Interviewer: The site on DNA-binding protein YwzG has a helical leucine that three side chains of the starting antibody Fv press against. These are the sequences.

Target: MSQQEMLKGNTETLLLSLLLLEPMYGYQIVKEINTRSSGYFDFKEGTLYPALHRMERDGLIEGRWQNTPGGMRRRYYYITLKGRFVLTDRQAEWQRFSRAMNSVIARSTVQPEG

Starting design: VH: EVQLQQSGPELVQPGASVKISCKTSGYSFTDSSMHWVKQSHGKSLEWIGGILPDSGKTSYKQSFKDKATLTVDKSSSTAYMELNSLTSEDSAVYYCATDFGLYWGQGTLVTVSA VL: DILLTQSPAILSVSPGERVSFSCRASQSVIKNLHWFQQRINGSPRLLIEYASRLLSGIPSRFSGSGSGTDFTLTINSVESEDIADYYCQQWFQLPATFGSGTKLEIK

Predicted structure:
Amino acid sequence: MSQQEMLKGNTETLLLSLLLLEPMYGYQIVKEINTRSSGYFDFKEGTLYPALHRMERDGLIEGRWQNTPGGMRRRYYYITLKGRFVLTDRQAEWQRFSRAMNSVIARSTVQPEG
Amino acid sequence: EVQLQQSGPELVQPGASVKISCKTSGYSFTDSSMHWVKQSHGKSLEWIGGILPDSGKTSYKQSFKDKATLTVDKSSSTAYMELNSLTSEDSAVYYCATDFGLYWGQGTLVTVSA
Amino acid sequence: DILLTQSPAILSVSPGERVSFSCRASQSVIKNLHWFQQRINGSPRLLIEYASRLLSGIPSRFSGSGSGTDFTLTINSVESEDIADYYCQQWFQLPATFGSGTKLEIK
Repeated sequence: MSQQEMLKGNTETLLLSLLLLEPMYGYQIVKEINTRSSGYFDFKEGTLYPALHRMERDGLIEGRWQNTPGGMRRRYYYITLKGRFVLTDRQAEWQRFSRAMNSVIARSTVQPEG
Repeated sequence: EVQLQQSGPELVQPGASVKISCKTSGYSFTDSSMHWVKQSHGKSLEWIGGILPDSGKTSYKQSFKDKATLTVDKSSSTAYMELNSLTSEDSAVYYCATDFGLYWGQGTLVTVSA
Repeated sequence: DILLTQSPAILSVSPGERVSFSCRASQSVIKNLHWFQQRINGSPRLLIEYASRLLSGIPSRFSGSGSGTDFTLTINSVESEDIADYYCQQWFQLPATFGSGTKLEIK
């Protein structure tokens, strides 16, 4: 199973989790996901921006132009209040899913994760 | 122009319930979250909870879960908060506000007489 | 719950002075720290979102700074209309919380 198939249905949760920490522009988001996942998630801009666009249309995030510390203008993405509520729901569902998966896998031949 | 118009002051007996309304105009009611905030005399602001009008999903501060009930009527673009089992400690000004405080109602004074 | 501690409780200044309001969070909220003004008998009014972003229509004499746990609201040259209570707020973690407020007075 490819990492992109594993990301299916979870991209919004990852992006909202990062943007809760602080507003970020696209390059920052890619860097932070790769760093925090120790390279497991290798987001490309071609995957990232369509997701950001959908999330903006759904009201989960908001893009704003502002200067970086280096003086370049970048589009920063901000989590909205709606996004904060959706993130809470998605985190709860992930926990339920993970527990169910681990219960089945751990009782068979597949070793449980840490 | 965005407006949040709250119902008028309430003078009530201990043990009673009160339902405060917050009628909105000038923005898309379902595109923003609605929040309720308590301000006791001489004290700071206290977030009670919020509601997403499109789904009716709520989140409450734990201390208000058994005290407050948030609802909406999408057809009238009106949010409601019901406070039950009133005591003198519930005497306060109650505000509705969008998106954690982007726009605020004028406040509703609730006085619980002994 | 994230506690927001504002200091001092009261600031007394003369017109035209620079004044700063402090807000300290009990744990990091990164930049999810917002500032409100409340004039006597008025509703709260959002001044600054995300630590430093001034809302449209707010005078440029207001500014905000900080990240993590330590945040500052500054009025560069105080005017009489700035007499109010000032609150910080976070919603990085639910429940959202407010600071206890700082009252600005004119001498």

What surrounds that leucine?

Designer: It is L81, on a helix with K82, R84, F85 and D89. Nearby lie a strand patch around R64 and Y78, and the stretch from L20 to P23. Binder residues are marked HC or LC, for heavy or light chain, and numbered sequentially along each; unmarked residues are the target's. All structures and binding effects here are computed, with nothing measured.

Interviewer: What does LC I30V/Y50R do?

Designer: Predicted affinity falls. LC I30 rested on L21, and LC Y50 on P23 and Y78. The variant has no reliable pose, so I can only infer that a smaller side chain, or a charge replacing a ring, fits those surfaces less well.

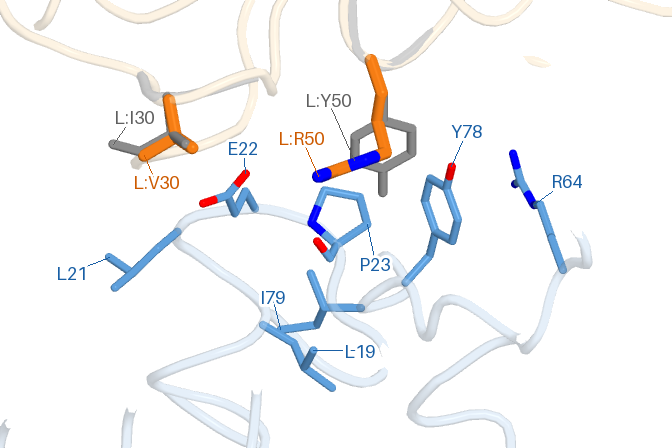
LC I30V/Y50R overlaid on the earlier pose near L21, P23 and Y78, with old side chains gray, new ones orange and target residues blue. Throughout, dashed lines are the polar contacts of just the one model drawn; some don't hold up in repeat predictions, and the text doesn't count them.

Interviewer: And HC L52F with LC Y50L?

Designer: Computed binding goes down sharply, and the docking is uncertain. HC L52 lay against K82 and F85, where phenylalanine may be too bulky, while leucine lacks the flat face LC Y50 offered P23 and Y78.

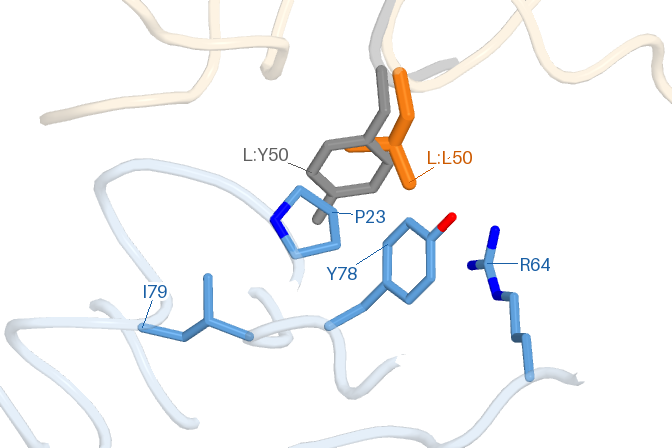
LC Y50L overlaid on the earlier pose near P23 and Y78.

Interviewer: What about HC G50K/L52G?

Designer: It is predicted to bind worse, with no dependable pose. The edits put a long, charged chain where a glycine only grazed F85, and remove the leucine covering K82 and F85. Either could hurt.

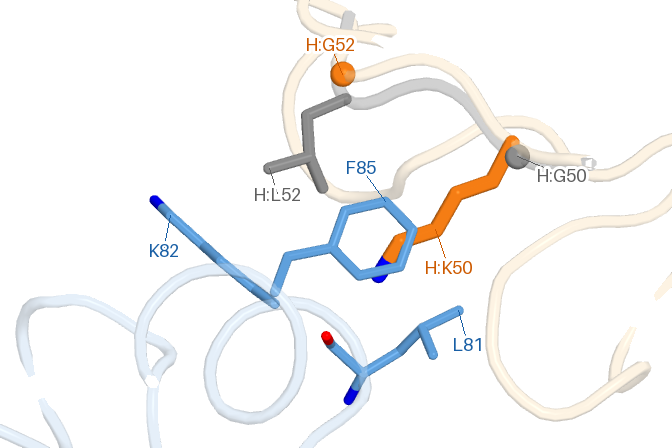
HC G50K/L52G overlaid on the earlier pose near L81, K82 and F85.

Interviewer: How does HC D99E with LC L94F fare?

Designer: Predicted affinity rises greatly, making this the best design so far. The aspartate in CDR-H3 simply touched L81; glutamate, one carbon longer, also reaches T80 and hydrogen bonds to the L81 backbone. LC F94 meets L81 and R84, where leucine met F85. HC F100 shifts from L81 to R64, and LC R53 leaves Y78. The added reach plausibly helps, though the edits aren't separated.

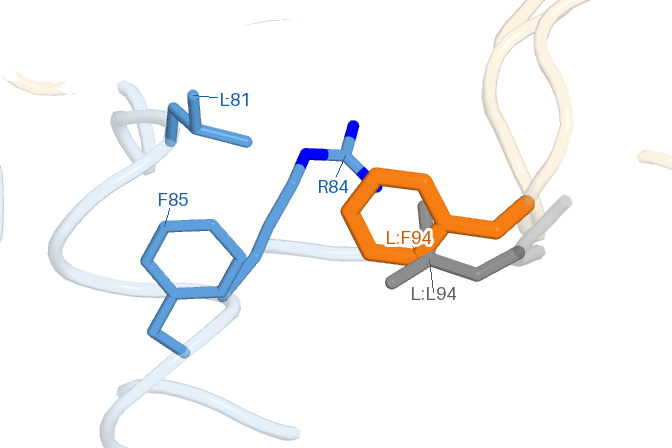
LC L94F beside L81, R84 and F85.

Interviewer: Then HC G50N/K57E with LC F92M?

Designer: Computed binding goes down. HC K57 lay on F85 and formed a salt bridge with D89; glutamate keeps neither contact and may be repelled by that acid. LC M92 touches L20 instead of L21. HC N50 settles against L81, while LC F94 loses L81 and R84.

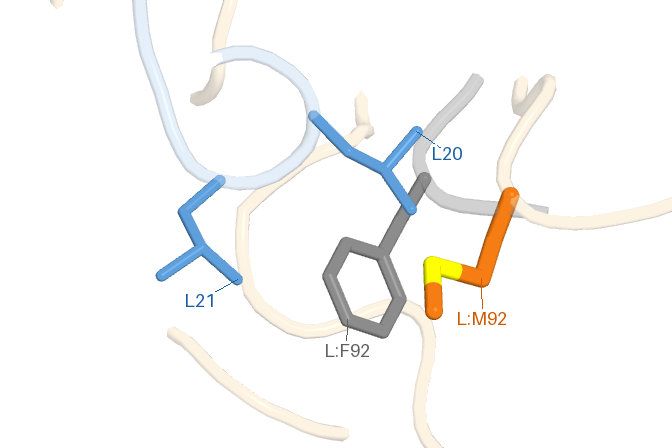
LC F92M beside L20 and L21.

Interviewer: What happens with HC G50D/L52M/E99M?

Designer: Predicted affinity falls steeply, and no trustworthy pose emerges. Methionine cannot replace the hydrogen bond from HC E99 to the L81 backbone, and aspartate brings a charge beside that leucine. The packing of HC L52 on L81, K82 and F85 may suffer too.

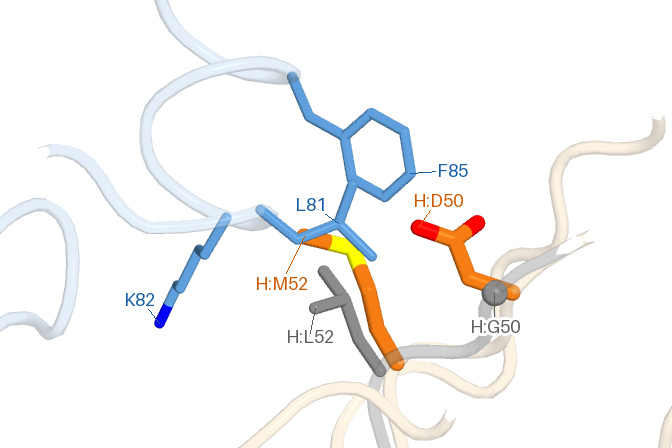
HC G50D/L52M overlaid on the earlier pose near L81, K82 and F85.

Interviewer: And HC S33A/D54E?

Designer: This variant is predicted to bind better and becomes the best design so far. HC A33 touches L81 as serine did, and shedding a hydroxyl may suit that greasy neighbor. HC D54 had already lost its starting salt bridge to K82, and glutamate finds no steady partner either. The contacts alone don't explain the gain.

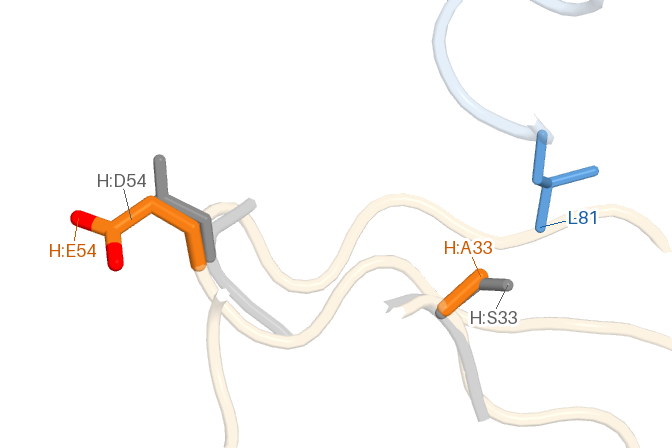
HC S33A/D54E, with target L81.

Interviewer: What comes of HC L52I/F100Y?

Designer: Computed binding holds about level, so neither edit is kept. Isoleucine covers L81, K82 and F85 just as leucine does. HC F100 spans E62, R64, Y78, I79 and T80; tyrosine gives up E62 and T80 but hydrogen bonds to the I79 backbone, perhaps an even trade.

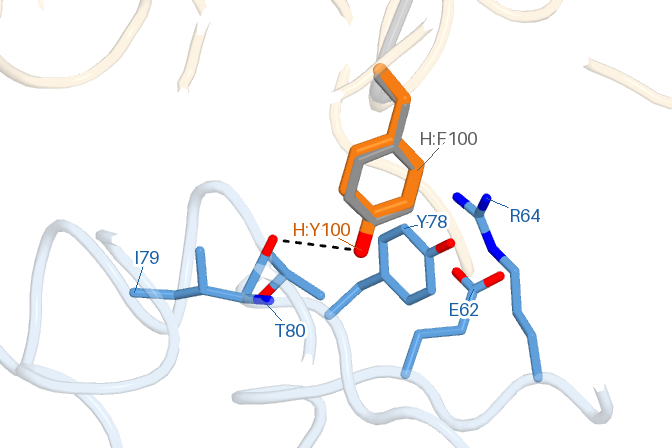
HC F100Y among E62, R64, Y78, I79 and T80.

Interviewer: How about HC A33P with LC N32D?

Designer: It is predicted to bind much worse, and its placement is unresolved. LC N32 hydrogen bonds to the L20 backbone, probably as a donor, a role charged aspartate cannot fill. Proline could also distort CDR-H1 where alanine meets L81.

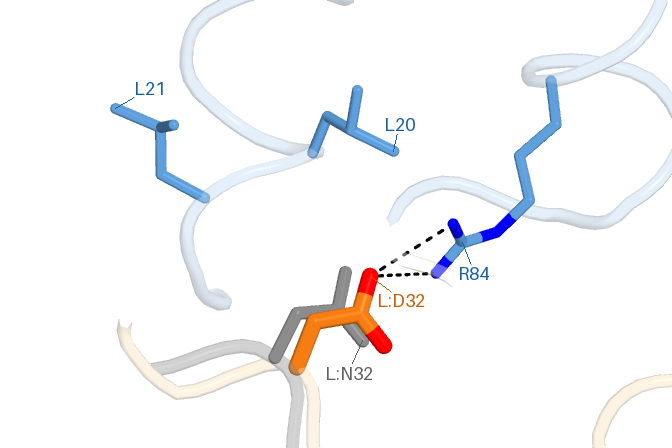
LC N32D near L20, L21 and R84.

Interviewer: And HC G50K/L52I?

Designer: Computed binding drops a long way, without a credible pose. Isoleucine preserved the contacts with L81, K82 and F85 earlier, so suspicion falls on lysine. HC G50 only brushes L81 and may leave no room for a larger residue.

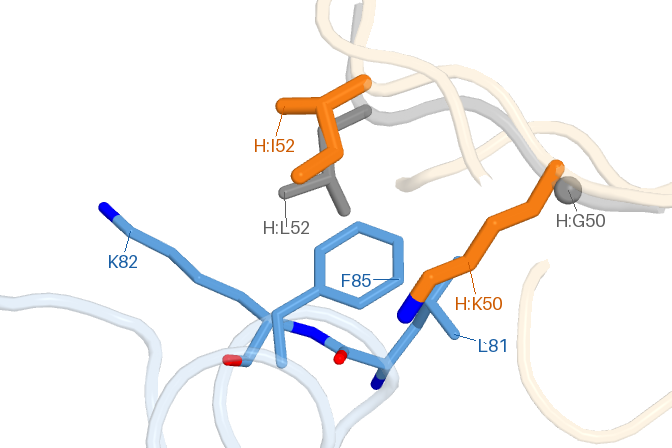
HC G50K/L52I overlaid on the earlier pose near L81, K82 and F85.

Interviewer: What does LC I30A/W91M/F94L give?

Designer: Predicted affinity rises, and this is now the best design so far. LC A30 still touches L21. LC M91 gives up tryptophan's packing on L81 and R84 but keeps its backbone hydrogen bond to R84. LC L94, the original residue, retains R84 while releasing L81 and F85.

Meanwhile LC K31 gains a backbone-to-backbone hydrogen bond with L21 and a salt bridge with E22, and the LC F92 backbone bonds to R84. Smaller side chains may let these loops seat better, though no single edit can be credited.

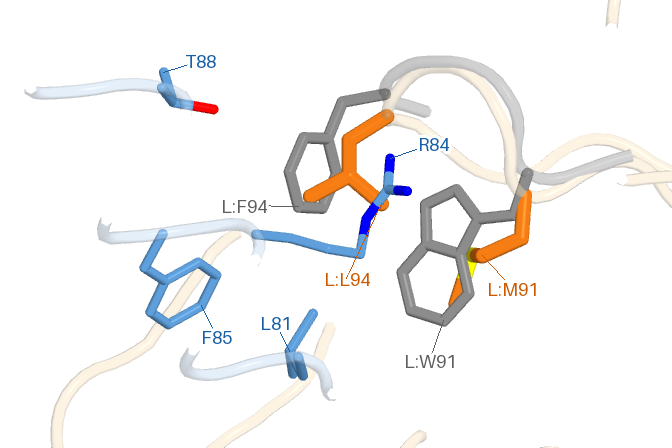
LC W91M/F94L beside L81, R84 and F85.

Interviewer: What about HC K57V/L102Y with LC Q93W?

Designer: Predicted affinity is essentially unchanged, and the edits are dropped. HC V57 keeps F85 but forfeits the D89 salt bridge. HC Y102 packs against and hydrogen bonds to R64, which leucine hardly reached. LC W93 only skims R84, as glutamine did, and LC M91 loses its bond there. Gains and losses may cancel.

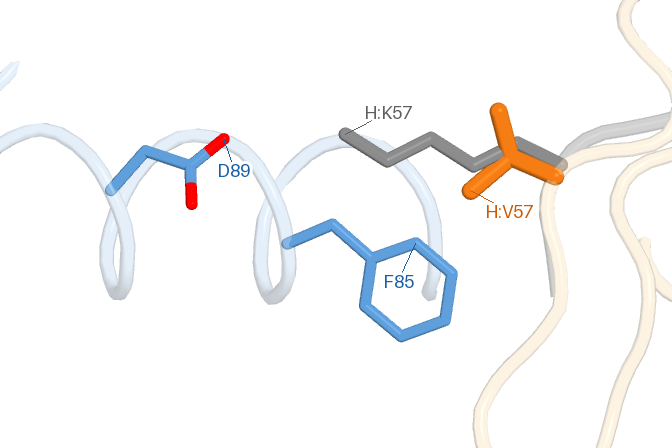
HC K57V beside F85 and D89.

Interviewer: And LC R53Y/L94D?

Designer: The variant is predicted to bind worse. LC R53 hydrogen bonds to Q66 and the P23 backbone and lies against P23 and Y76; tyrosine keeps only the P23 packing. LC D94 swaps packing on R84 for a salt bridge, while the LC F92 backbone loses its bond to that arginine. The new charge pair apparently cannot offset the losses.

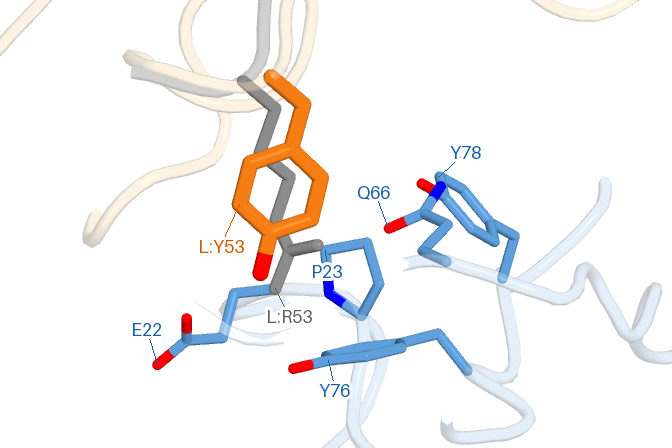
LC R53Y near P23, Q66 and Y76.

Interviewer: How does HC E99A/F100E do?

Designer: Computed binding goes down. Alanine loses both T80 and the L81 backbone bond. Glutamate replaces the ring that spread from R64 across Y78 and I79, and merely grazes T80. Even with R64 nearby, an acid seems a poor substitute for a broad nonpolar face.

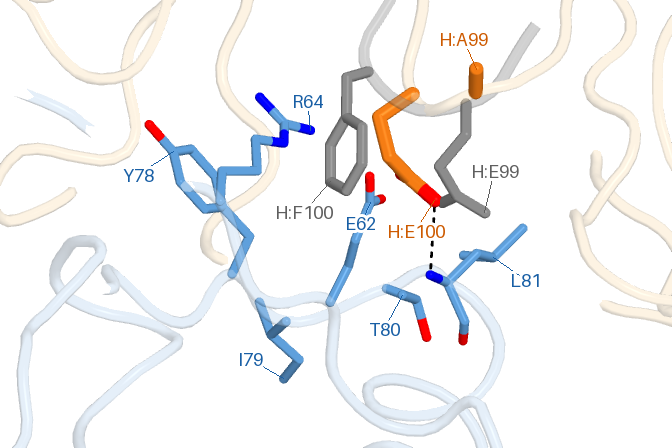
HC E99A/F100E near R64, Y78, I79, T80 and L81.

Interviewer: Then LC Y50S/R53V?

Designer: Predicted affinity falls. LC Y50 covered E22, P23 and Y78, whereas serine reaches only P23. Valine loses the arginine's hydrogen bonds and scarcely meets Q66. The salt bridge from LC K31 to E22 also goes. Both replacements look too short for this surface.

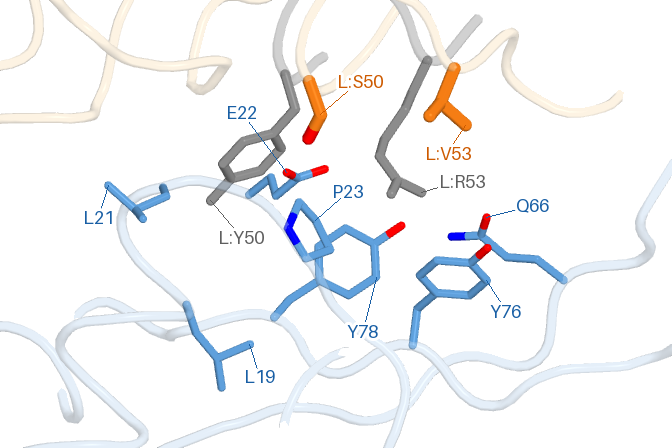
LC Y50S/R53V near E22, P23, Q66, Y76 and Y78.

Interviewer: And LC L33F/S52N?

Designer: Computed binding stays about the same, so these edits aren't retained. Neither position steadily contacts the target, before or after. Nearby, LC N32 gains a backbone bond with L21 while LC K31 loses its E22 salt bridge.

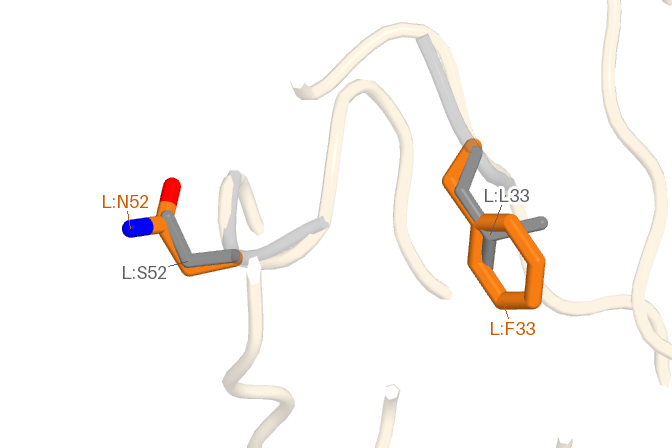
LC L33F/S52N, with no target residue close enough to draw.

Interviewer: Which design is best overall?

Designer: The one carrying HC S33A/D54E/D99E and LC I30A/W91M, with LC L94 restored. It is predicted to bind far better than the start, with a confidently modelled interface.

Final design: VH: EVQLQQSGPELVQPGASVKISCKTSGYSFTDSAMHWVKQSHGKSLEWIGGILPESGKTSYKQSFKDKATLTVDKSSSTAYMELNSLTSEDSAVYYCATEFGLYWGQGTLVTVSA VL: DILLTQSPAILSVSPGERVSFSCRASQSVAKNLHWFQQRINGSPRLLIEYASRLLSGIPSRFSGSGSGTDFTLTINSVESEDIADYYCQQMFQLPATFGSGTKLEIK

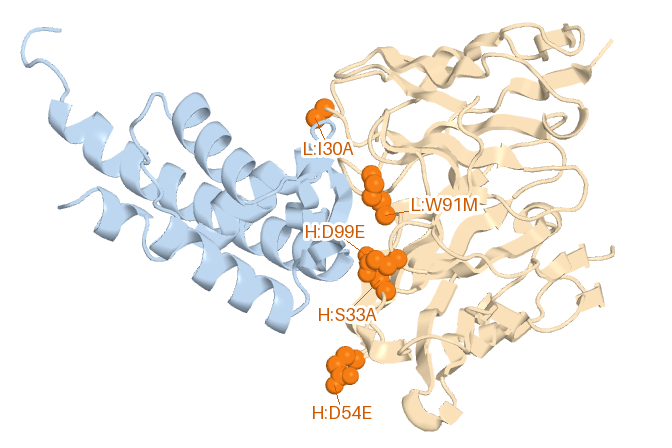
The whole final complex, target pale blue and binder pale orange, with side chains changed from the start as orange spheres.

Interviewer: What does this target want from a binder?

Designer: Around L81, the predictions favor a small residue at HC 33, leucine or isoleucine at HC 52, and glutamate at HC 99 to reach the backbone. The R64 and Y78 patch suits aromatic rings at HC 100 and LC 50, with LC E49 pairing with R64. LC R53 supplies hydrogen bonds to P23 and Q66, while LC K31 and LC N32 hold L20 through E22. R84 takes backbone bonds from LC 91 and LC 92, and large rings are unnecessary at LC 91 and LC 94.

Most edits came in groups, so the warnings are inferences. The predictions argue against enlarging HC G50, placing proline at HC 33, stripping the rings from HC 100 or LC 50, replacing LC R53, or putting acids at HC 57, LC 32 or LC 94.